# Shaping an antibody against a cyanovirin-N domain protein

The target is a cyanovirin-N domain-containing protein from the fungus Oidiodendron maius, possibly just one domain of it.

Target sequence: MLKSTFALFLAVCLPLGSATTYQAALIDFCEDSGCSDADNGIVLSLPDGICFSLEAQGIYIQEFLGDCTFLKVWTSDSCTGSESADLGTPGKCWDVSTRNSFQIYC

The site includes the target's Ile42 to Leu46 strand, the preceding loop from Ser36 to Gly41, and nearby residues such as Phe29, Glu31 and Phe52. The binder is an antibody Fv, numbered sequentially along each chain.

Starting sequences: VH: QVQLQQSGPGLVKPSGTLSLTCAVSGASIDGEHSWSWVRQSPGRGLEWIGGIYNVFVFIYSPSLKSRVTMSVDQPKNQFSLHLTSVTAADTAVYYCARGDEVLNYWGQGTLVTVSS VL: DIQLTQSPSSLSVSVGDRVTITCRASQAIGQNFAWYQQKPGKAPKLLLYAADKLESGVPSRFSGSGSGTDFTLTISSLQPEDFATYYCQHGGWLSFFGGGTKVEIK

A model of the two together, with the target as the first chain:
């Protein structure tokens, strides 16, 4: 099974000017909610406070990097609303099949 | 027409930092395209290093881990590669490139040699 | 990790020959698949994308096929300008390029 990098990183709202980016996590965006296709992951570096679309069924976080501590995911596609969850525990598969946006917290 | 012009030192000492810049003309660095660094060595062929997606999202090869960073200077329409703690294994021709899913515009290449 | 294995590693051929180069993925991959041509001292040049679609300006003697694990580049009648090294690429995020196939004059 293969993962598309472009589908996972559509920003919902880009800041004007510059944003500080952080190496946030060693992470897999998985095609199934059980993360059966997790492997070595990627080093994801992105700005704190920016909302991104999420098109994965599972997320496996091997470790958080720097000062980043969790990924917040929402049912909405805009990082809004009360239906959210904080993905803070490394080394486990998170079922994100009902989630449509995410944001890194550092 | 889109052109990618590379600059940076061709000789780097072991344990030092490799730094390269790609200047883009004929298009703006924006969120509609990816902007990547790829290297090529005789023993390993072509190897993807990392890419810039949506201007502010960076994805790096896990094999390079914390040694690699990239940056964008939108006012100058340039993007850069930094690779720390280099060894002879990092000797390669380095290319910048633009694409959507595949790389259809490439810089001219920069041979970087890691030698004392 | 997805590995791309090209075969053969080199070919010795004559102008006018039909040339076939294969690229095998270590697991099934999607159609985000490309072929590049590289001549000495120059950057790679995109030939085909989406497994079988010709990039603008590429002669029709080049064709691509394949899906799943096996992909093929064919040159129907080799021309003098086609002596080069050819690389396959998967557009996923961790394993991007095959090892190359050098096509040399006999």
């Amino acid at each position: 099974m293969l993962k598309s990098t472009f589908a996972l990183f559509l920003a919902v709202c880009l800041p004007l000017g510059s944003a500080t980016t952080y190496q946030a996590a060693l992470i897999d965006f998985c095609e199934d909610s059980g993360c059966s296709d997790a492997d070595n992951g990627i080093v994801l570096s992105l700005p704190d406070g920016i909302c991104f679309s999420l098109e994965a069924q599972g997320i496996y976080i091997q470790e958080f990097l720097g000062d980043c501590t969790f990924l917040k995911v929402w049912t909405s596609d805009s990082c809004t609303g009360s239906e959210s969850a904080d993905l803070g525990t490394p080394g486990k598969c998170w079922d994100v099949s009902t989630r449509n946006s995410f944001q890194i917290y550092c | 027409q889109v052109q990618l012009q590379q600059s940076g030192p061709g000789l780097v000492k072991p344990s030092g930092t490799l730094s390269l810049t790609c200047a883009v003309s004929g298009a703006s660095i924006d969120g509609e395209h990816s902007w990547s660094w790829v290297r090529q060595s005789p023993g390993r062929g072509l190897e993807w290093i990392g890419g810039i997606y949506n201007v502010f999202v960076f994805i790096y090869s896990p094999s390079l881990k914390s040694r690699v960073t990239m940056s964008v200077d939108q006012p100058k329409n340039q993007f850069s590669l930094h690779l720390t703690s280099v060894t002879a294994a990092d000797t390669a021709v380095y290319y910048c490139a633009r694409g959507d899913e595949v790389l259809n515009y490439w810089g001219q290449g920069t041979l970087v040699t890691v030698s004392s | 990790d997805i590995q791309l294995t090209q075969s053969p590693s080199s070919l010795s051929v004559s102008v006018g020959d039909r040339v076939t180069i294969t690229c095998r993925a270590s697991q099934a991959i999607g159609q985000n698949f490309a072929w590049y041509q590289q001549k000495p001292g120059k950057a790679p040049k995109l030939l085909l994308y989406a497994a079988d679609k010709l990039e603008s300006g590429v002669p029709s003697r080049f064709s691509g096929s394949g899906s799943g694990t096996d992909f093929t580049l064919t040159i129907s009648s080799l021309q003098p300008e086609d002596f080069a090294t050819y690389y396959c690429q998967h557009g996923g995020w961790l394993s991007f390029f095959g090892g190359g196939t050098k096509v040399e004059i006999k």

Each candidate is compared with its parent, the best design so far. All structures and outcomes here are computed, and none has been measured.

1. Light-chain Ala28Phe changes a CDR-L1 residue with no steady target contact. Is the target predicted to be held more firmly? Prediction: no, about as firmly, so the parent stays. The phenylalanine finds no lasting partner either, which probably leaves its extra surface unused.

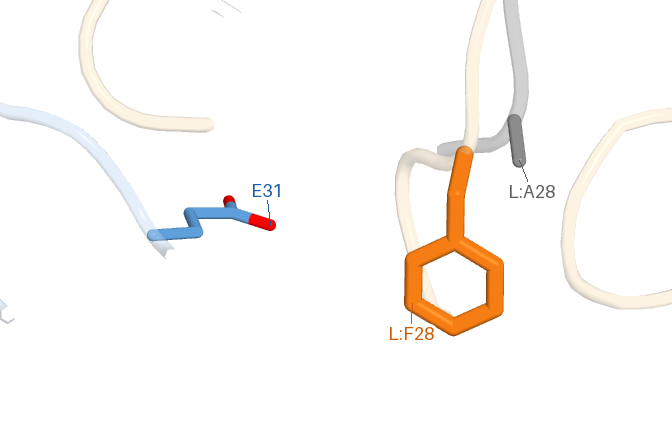
Light-chain Ala28Phe near target Glu31, with the old binder laid onto the new pose, the old side chain gray, the new one orange and target residues blue. Only one of the repeated predictions is pictured each time, with dashes for its possible hydrogen bonds; the text goes by what most predictions agree on, which may be fewer bonds.

2. Light-chain Phe96Arg replaces a CDR-L3 ring that makes no consistent target contact. Should we expect it to raise or lower binding? Prediction: raise it, and the candidate becomes the parent. Arginine forms a salt bridge with target Asp39, and its long, positive side chain seems to suit this acidic loop.

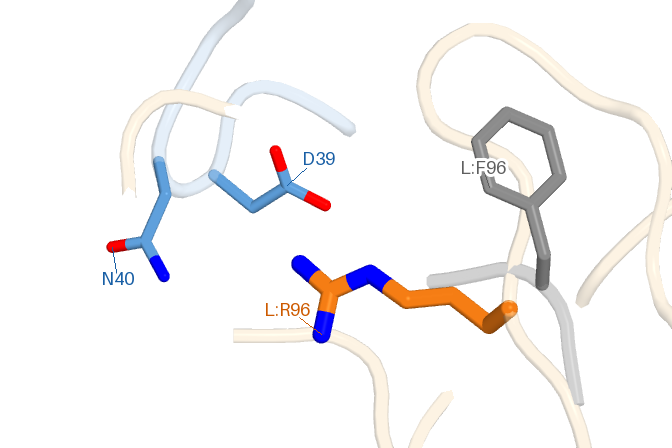
Light-chain Phe96Arg with target Asp39 and Asn40, the old binder laid onto the new pose.

3. Heavy-chain Phe56Tyr adds a hydroxyl to a CDR-H2 ring lying against target Leu14, Ala19 and Pro47. Is it worth synthesizing for tighter predicted binding? Prediction: probably not, as binding looks unchanged and the parent stays. Tyrosine keeps only Leu14, while heavy-chain Tyr53 picks up target Phe9. The losses and the gain may cancel.

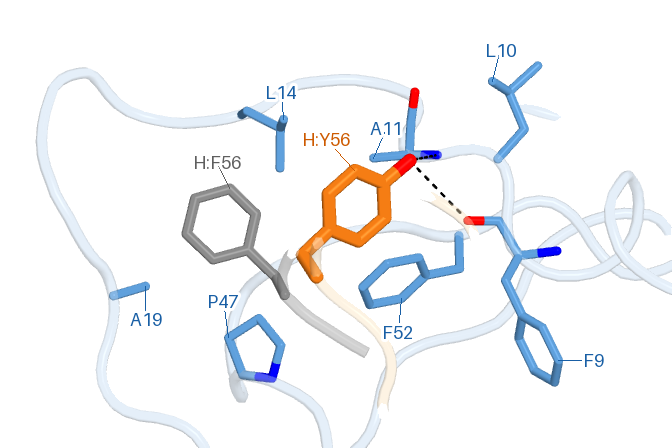
Heavy-chain Phe56Tyr among target Phe9, Leu14, Ala19 and Pro47.

4. Heavy-chain Ser34Val alters a CDR-H1 residue without a steady target partner. Is the modelled interaction likely to be reinforced? Prediction: no, likely left as is, so the change is set aside. Valine also stays off the target. Heavy-chain Asn54 loses its hydrogen bond to the backbone of target Phe9, at no apparent cost.

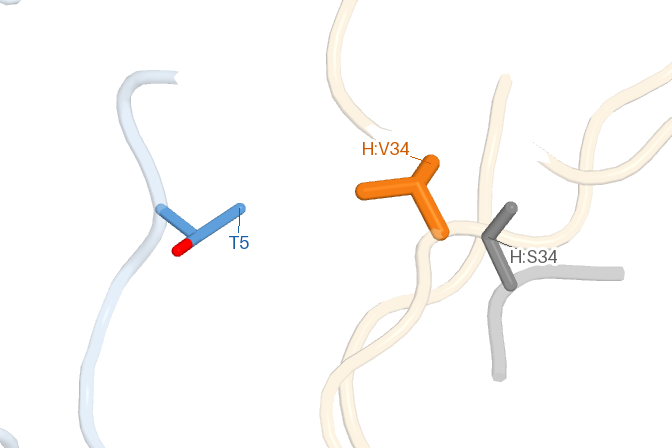
Heavy-chain Ser34Val near target Thr5.

5. Heavy-chain Val57Glu changes a CDR-H2 residue nestled against target Phe9 and Phe52. Does the modelled grip become firmer? Prediction: no, far weaker, and the parent is kept. No reliable pose emerges, so there are no new contacts to read. A plausible cause is the cost of stripping water from a carboxylate to bury it among nonpolar rings.

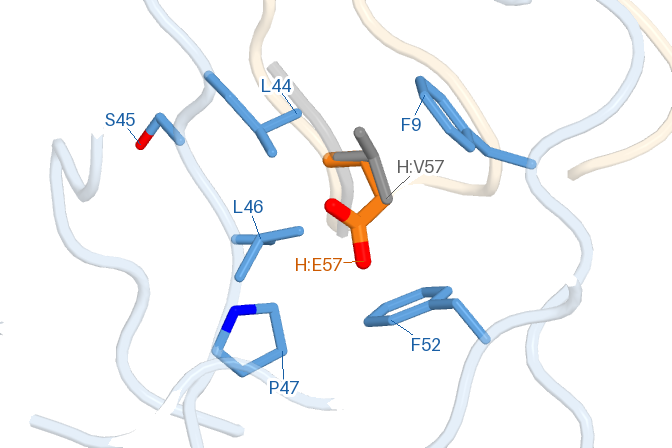
Heavy-chain Val57Glu laid onto the earlier design's pose, near target Phe9, Leu46 and Phe52.

6. Light-chain Leu94Lys changes a CDR-L3 residue resting on target Ile42. Would binding be expected to rise or fall? Prediction: rise by a large margin, making this the new parent. Lysine keeps Ile42 and adds a salt bridge to target Asp39, plus packing and a hydrogen bond at the backbone of target Gly41. The pose shifts, and heavy-chain Pro62 meets target Leu26. Lysine's carbon stem apparently does leucine's job while its charged tip engages the loop.

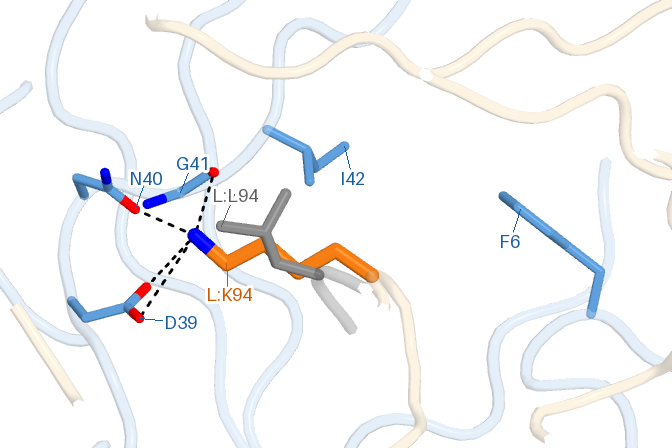
Light-chain Leu94Lys with target Asp39, Asn40, Gly41 and Ile42.

7. Heavy-chain Gly31Trp/Glu101Trp puts tryptophans in CDR-H1, where glycine grazes target Leu8, and CDR-H3, where glutamate leans on target Lys3. Do the predictions make this worth synthesizing? Prediction: no, it probably binds far worse, and both changes are dropped. In a different pose, Trp31 touches target Leu14, Pro15, Tyr22 and Val43, while Trp101 touches target Pro47, Ile50 and Phe52. The added bulk may displace a better arrangement, though neither change can be singled out.

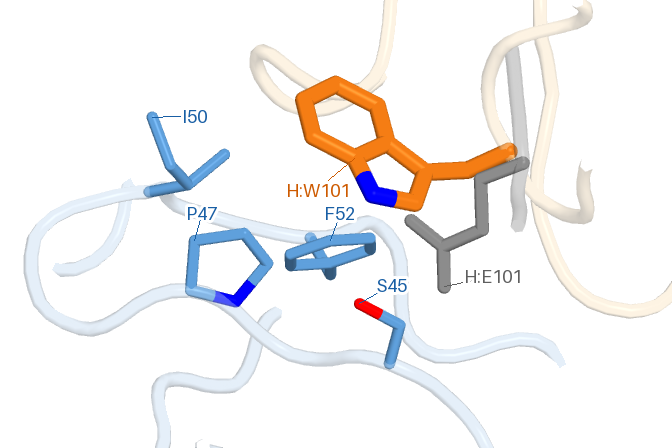
Heavy-chain Glu101Trp with target Pro47, Ile50 and Phe52, the old binder laid onto the new pose.

8. Light-chain Tyr49Val/Lys94Ile changes a framework tyrosine with no steady target contact and the lysine engaging target Asp39, Gly41 and Ile42. Is the pair predicted to strengthen the interaction? Prediction: no, it likely undermines it severely, so the parent stands. Val49 stays clear of the target and Ile94 retains only Ile42. The pose shifts, trading peripheral contacts, including a new salt bridge from heavy-chain Lys65 to target Glu63. Losing the lysine's polar contacts is the likelier cause, but this pair cannot prove it.

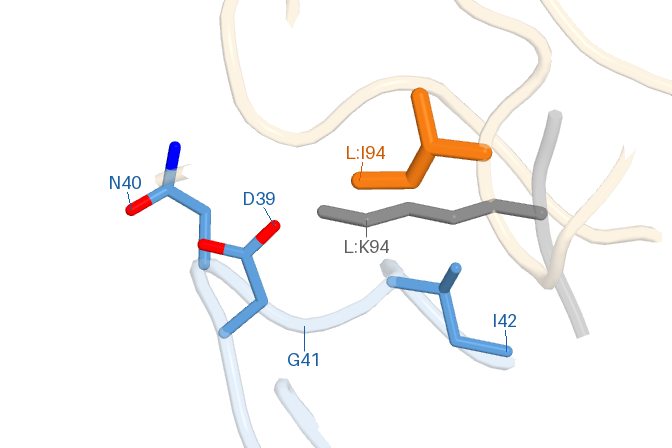
Light-chain Lys94Ile with target Asp39, Gly41 and Ile42.

9. Heavy-chain Glu101Arg reverses the charge of the CDR-H3 residue touching target Lys3. Is a firmer hold predicted? Prediction: no, much the same, and the parent remains. Arginine has no stable partner, and light-chain Trp93 leaves target Phe6. These contacts near the target's N-terminus appear to contribute little.

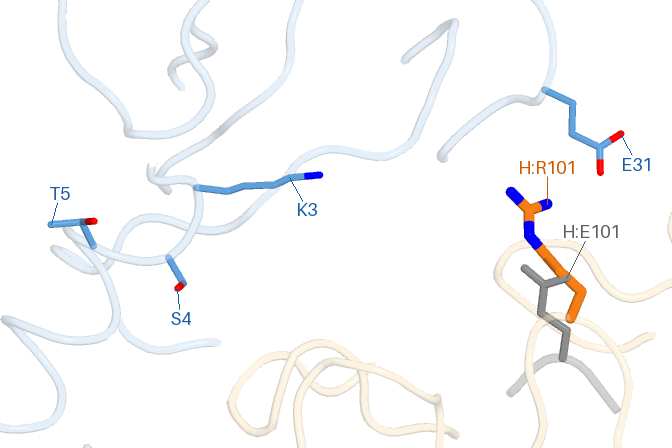
Heavy-chain Glu101Arg near target Lys3, Ser4, Thr5 and Glu31.

10. Light-chain Tyr49His puts a smaller ring at a framework position lacking steady target contact. Should expected binding go up or down? Prediction: neither, so the parent keeps its tyrosine. Histidine does not engage the target either, suggesting that the position lies outside the working interface.

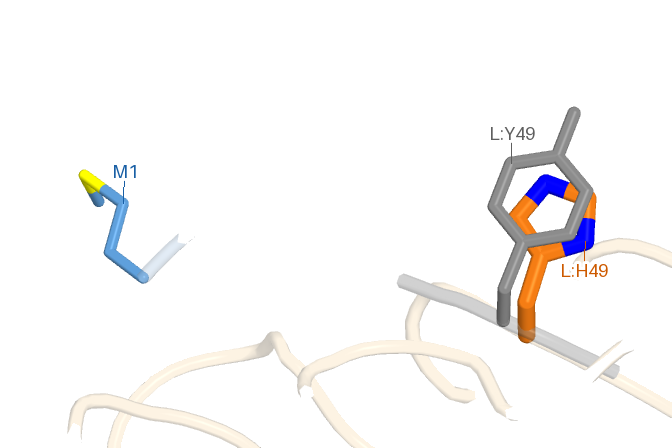
Light-chain Tyr49His near target Met1.

11. Light-chain Tyr49Lys places a positive charge at that same unengaged position. Is it worth making for tighter predicted binding? Prediction: probably not, since binding looks unchanged and the parent carries on. This lysine finds no steady partner. Positive charge presumably helps only with a suitable target group in reach.

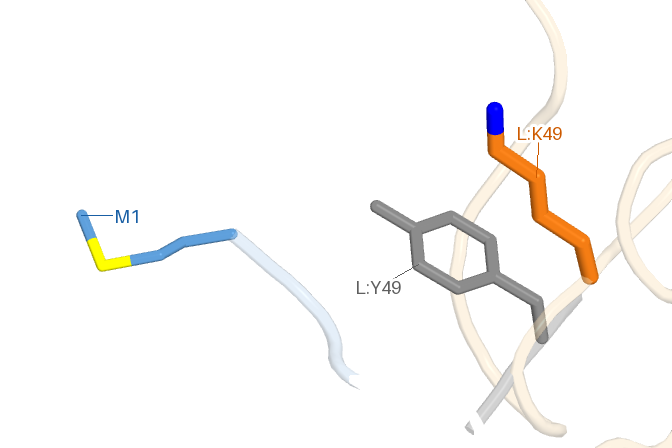
Light-chain Tyr49Lys near target Met1.

12. Heavy-chain Ser34Val/Tyr60Val changes the unengaged CDR-H1 serine and a CDR-H2 tyrosine that lies against target Gln23 and Val43, pairing backbones with the latter. Is the modelled interaction reinforced? Prediction: yes, likely reinforced, and both changes carry forward. Val34 stays off the target, while Val60 keeps only the backbone hydrogen bond. Heavy-chain Pro62 and Lys65 gain target Ile42 and Val43 respectively, light-chain Gln27 bonds to the backbone of target Ala38, and light-chain Trp93 leaves target Phe6. A smaller, strand-favoring residue at 60 may let its neighbors settle closer. Ser34Val alone was neutral on an earlier parent, but Tyr60Val is never tested alone.

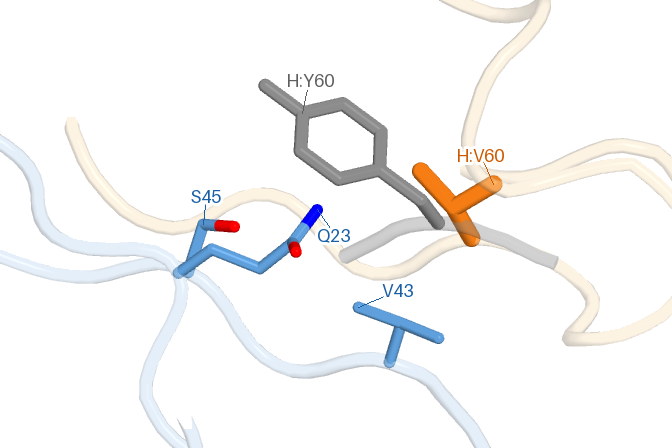
Heavy-chain Tyr60Val with target Gln23, Val43 and Ser45.

13. Heavy-chain Asn54Asp adds charge to a CDR-H2 residue that now lacks a steady target contact. Is the target predicted to be bound more firmly? Prediction: no, less firmly, so asparagine stays. Aspartate hydrogen bonds to the backbone of target Ala11, but heavy-chain Pro62 loses target Ile42 and light-chain Ile2 loses its backbone bond to target Asp39. Those distant losses may outweigh the local gain.

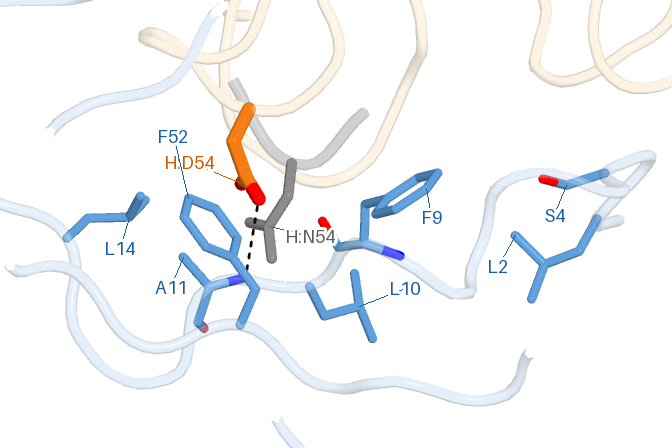
Heavy-chain Asn54Asp near target Phe9, Leu10 and Ala11.

14. Light-chain Lys94Gly removes the side chain that salt-bridges target Asp39, hydrogen bonds to target Asn40 and Gly41, and rests on target Ile42. Would that be expected to raise or lower binding? Prediction: lower it, and the parent is retained. Glycine merely brushes Ile42, and light-chain His90 loses its hydrogen bond to target Glu31. This single change supports the idea that the lysine anchors the loop.

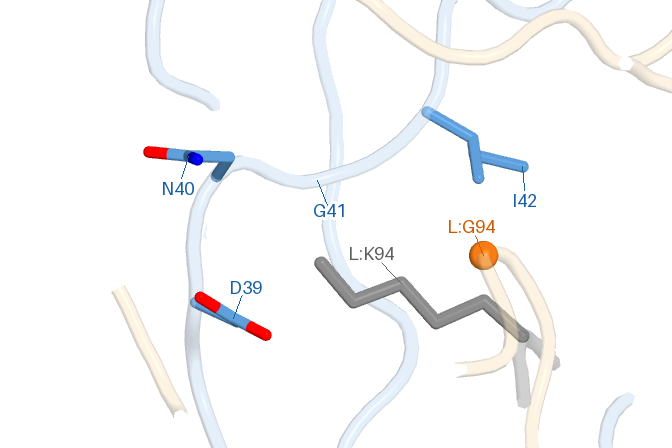
Light-chain Lys94Gly with target Asp39, Asn40, Gly41 and Ile42.

15. Heavy-chain Asn54Ser shortens the CDR-H2 asparagine, which has no lasting target partner. Do the predictions justify synthesizing it? Prediction: no, it probably binds worse and is not kept. Serine skims target Phe9 and Ala11 as the pose shifts. Heavy-chain Tyr53 and Val57 gain target Phe9, but heavy-chain Pro62 leaves target Leu26 and Ile42, and light-chain Ile2 comes off target Asp39. With both replacements faring worse, asparagine may help shape CDR-H2, though the contacts cannot confirm that.

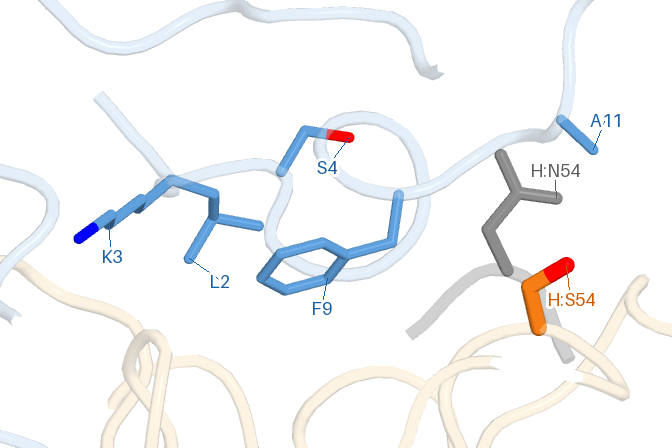
Heavy-chain Asn54Ser near target Ser4, Phe9 and Ala11.

16. Light-chain Gly91Asp/Lys94Arg changes a CDR-L3 glycine that grazes target Glu31 and the lysine spanning target Asp39 to Ile42. Is a stronger interaction predicted? Prediction: no, it is likely undermined, and the parent stands. Asp91 hydrogen bonds to target Ser4 and Thr5, while Arg94 keeps only Ile42. The pose shifts, parting light-chain His90 from target Glu31 and heavy-chain Pro62 from target Ile42. Aspartate might repel Glu31, or arginine might fit the loop poorly; the pair cannot separate these explanations.

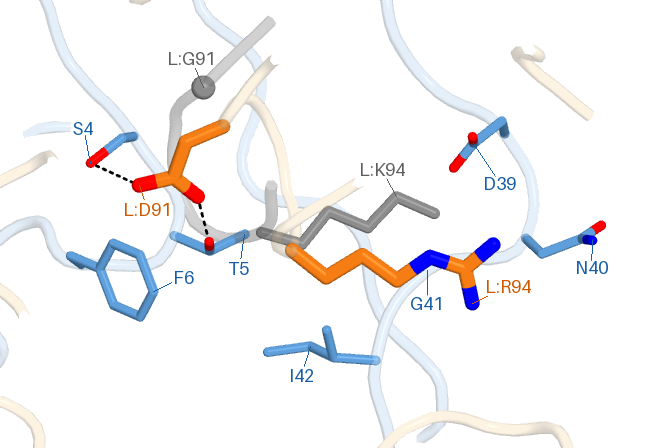
Light-chain Gly91Asp/Lys94Arg with target Ser4, Thr5, Asp39 and Ile42.

The best design overall is candidate 12, carrying heavy-chain Ser34Val/Tyr60Val and light-chain Leu94Lys/Phe96Arg. It is predicted to bind far better than the start, with a confidently modelled interface.

Final sequences: VH: QVQLQQSGPGLVKPSGTLSLTCAVSGASIDGEHVWSWVRQSPGRGLEWIGGIYNVFVFIVSPSLKSRVTMSVDQPKNQFSLHLTSVTAADTAVYYCARGDEVLNYWGQGTLVTVSS VL: DIQLTQSPSSLSVSVGDRVTITCRASQAIGQNFAWYQQKPGKAPKLLLYAADKLESGVPSRFSGSGSGTDFTLTISSLQPEDFATYYCQHGGWKSRFGGGTKVEIK

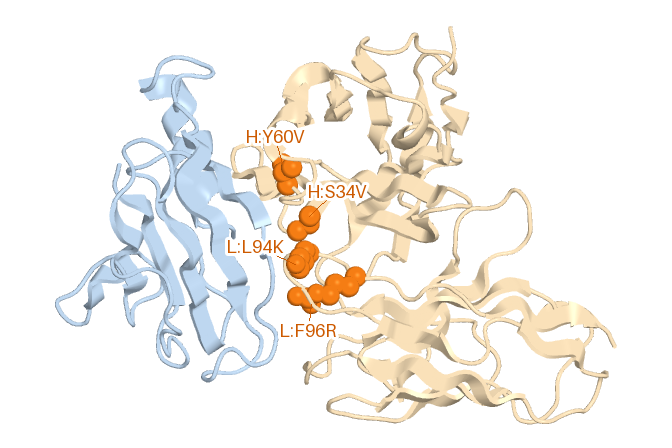
The whole final complex, with the target pale blue, the binder pale orange and side chains that differ from the start as orange spheres.

What does this target want? The predictions favor positive charge aimed at its Asp39: arginine at light-chain 96, and lysine at light-chain 94, which also covers target Ile42. Around them, light-chain Trp93 lies on target Phe29 and Ile42, while light-chain Asn32 and His90 hydrogen bond to target Glu31.

Along the target's strand, the predictions favor backbone pairing from heavy-chain Phe58 and Val60 to target Ser45 and Val43. They also favor an aromatic ring at heavy-chain 56, nonpolar Val57 against target Leu46 and Phe52, and keeping heavy-chain Asn54.

They argue against an acid at heavy-chain 57, paired tryptophans at heavy-chain 31 and 101, and giving up light-chain Lys94. Changes at light-chain 28 and 49 bring no predicted gain, and a new contact is no assurance of improvement when the rest of the interface moves.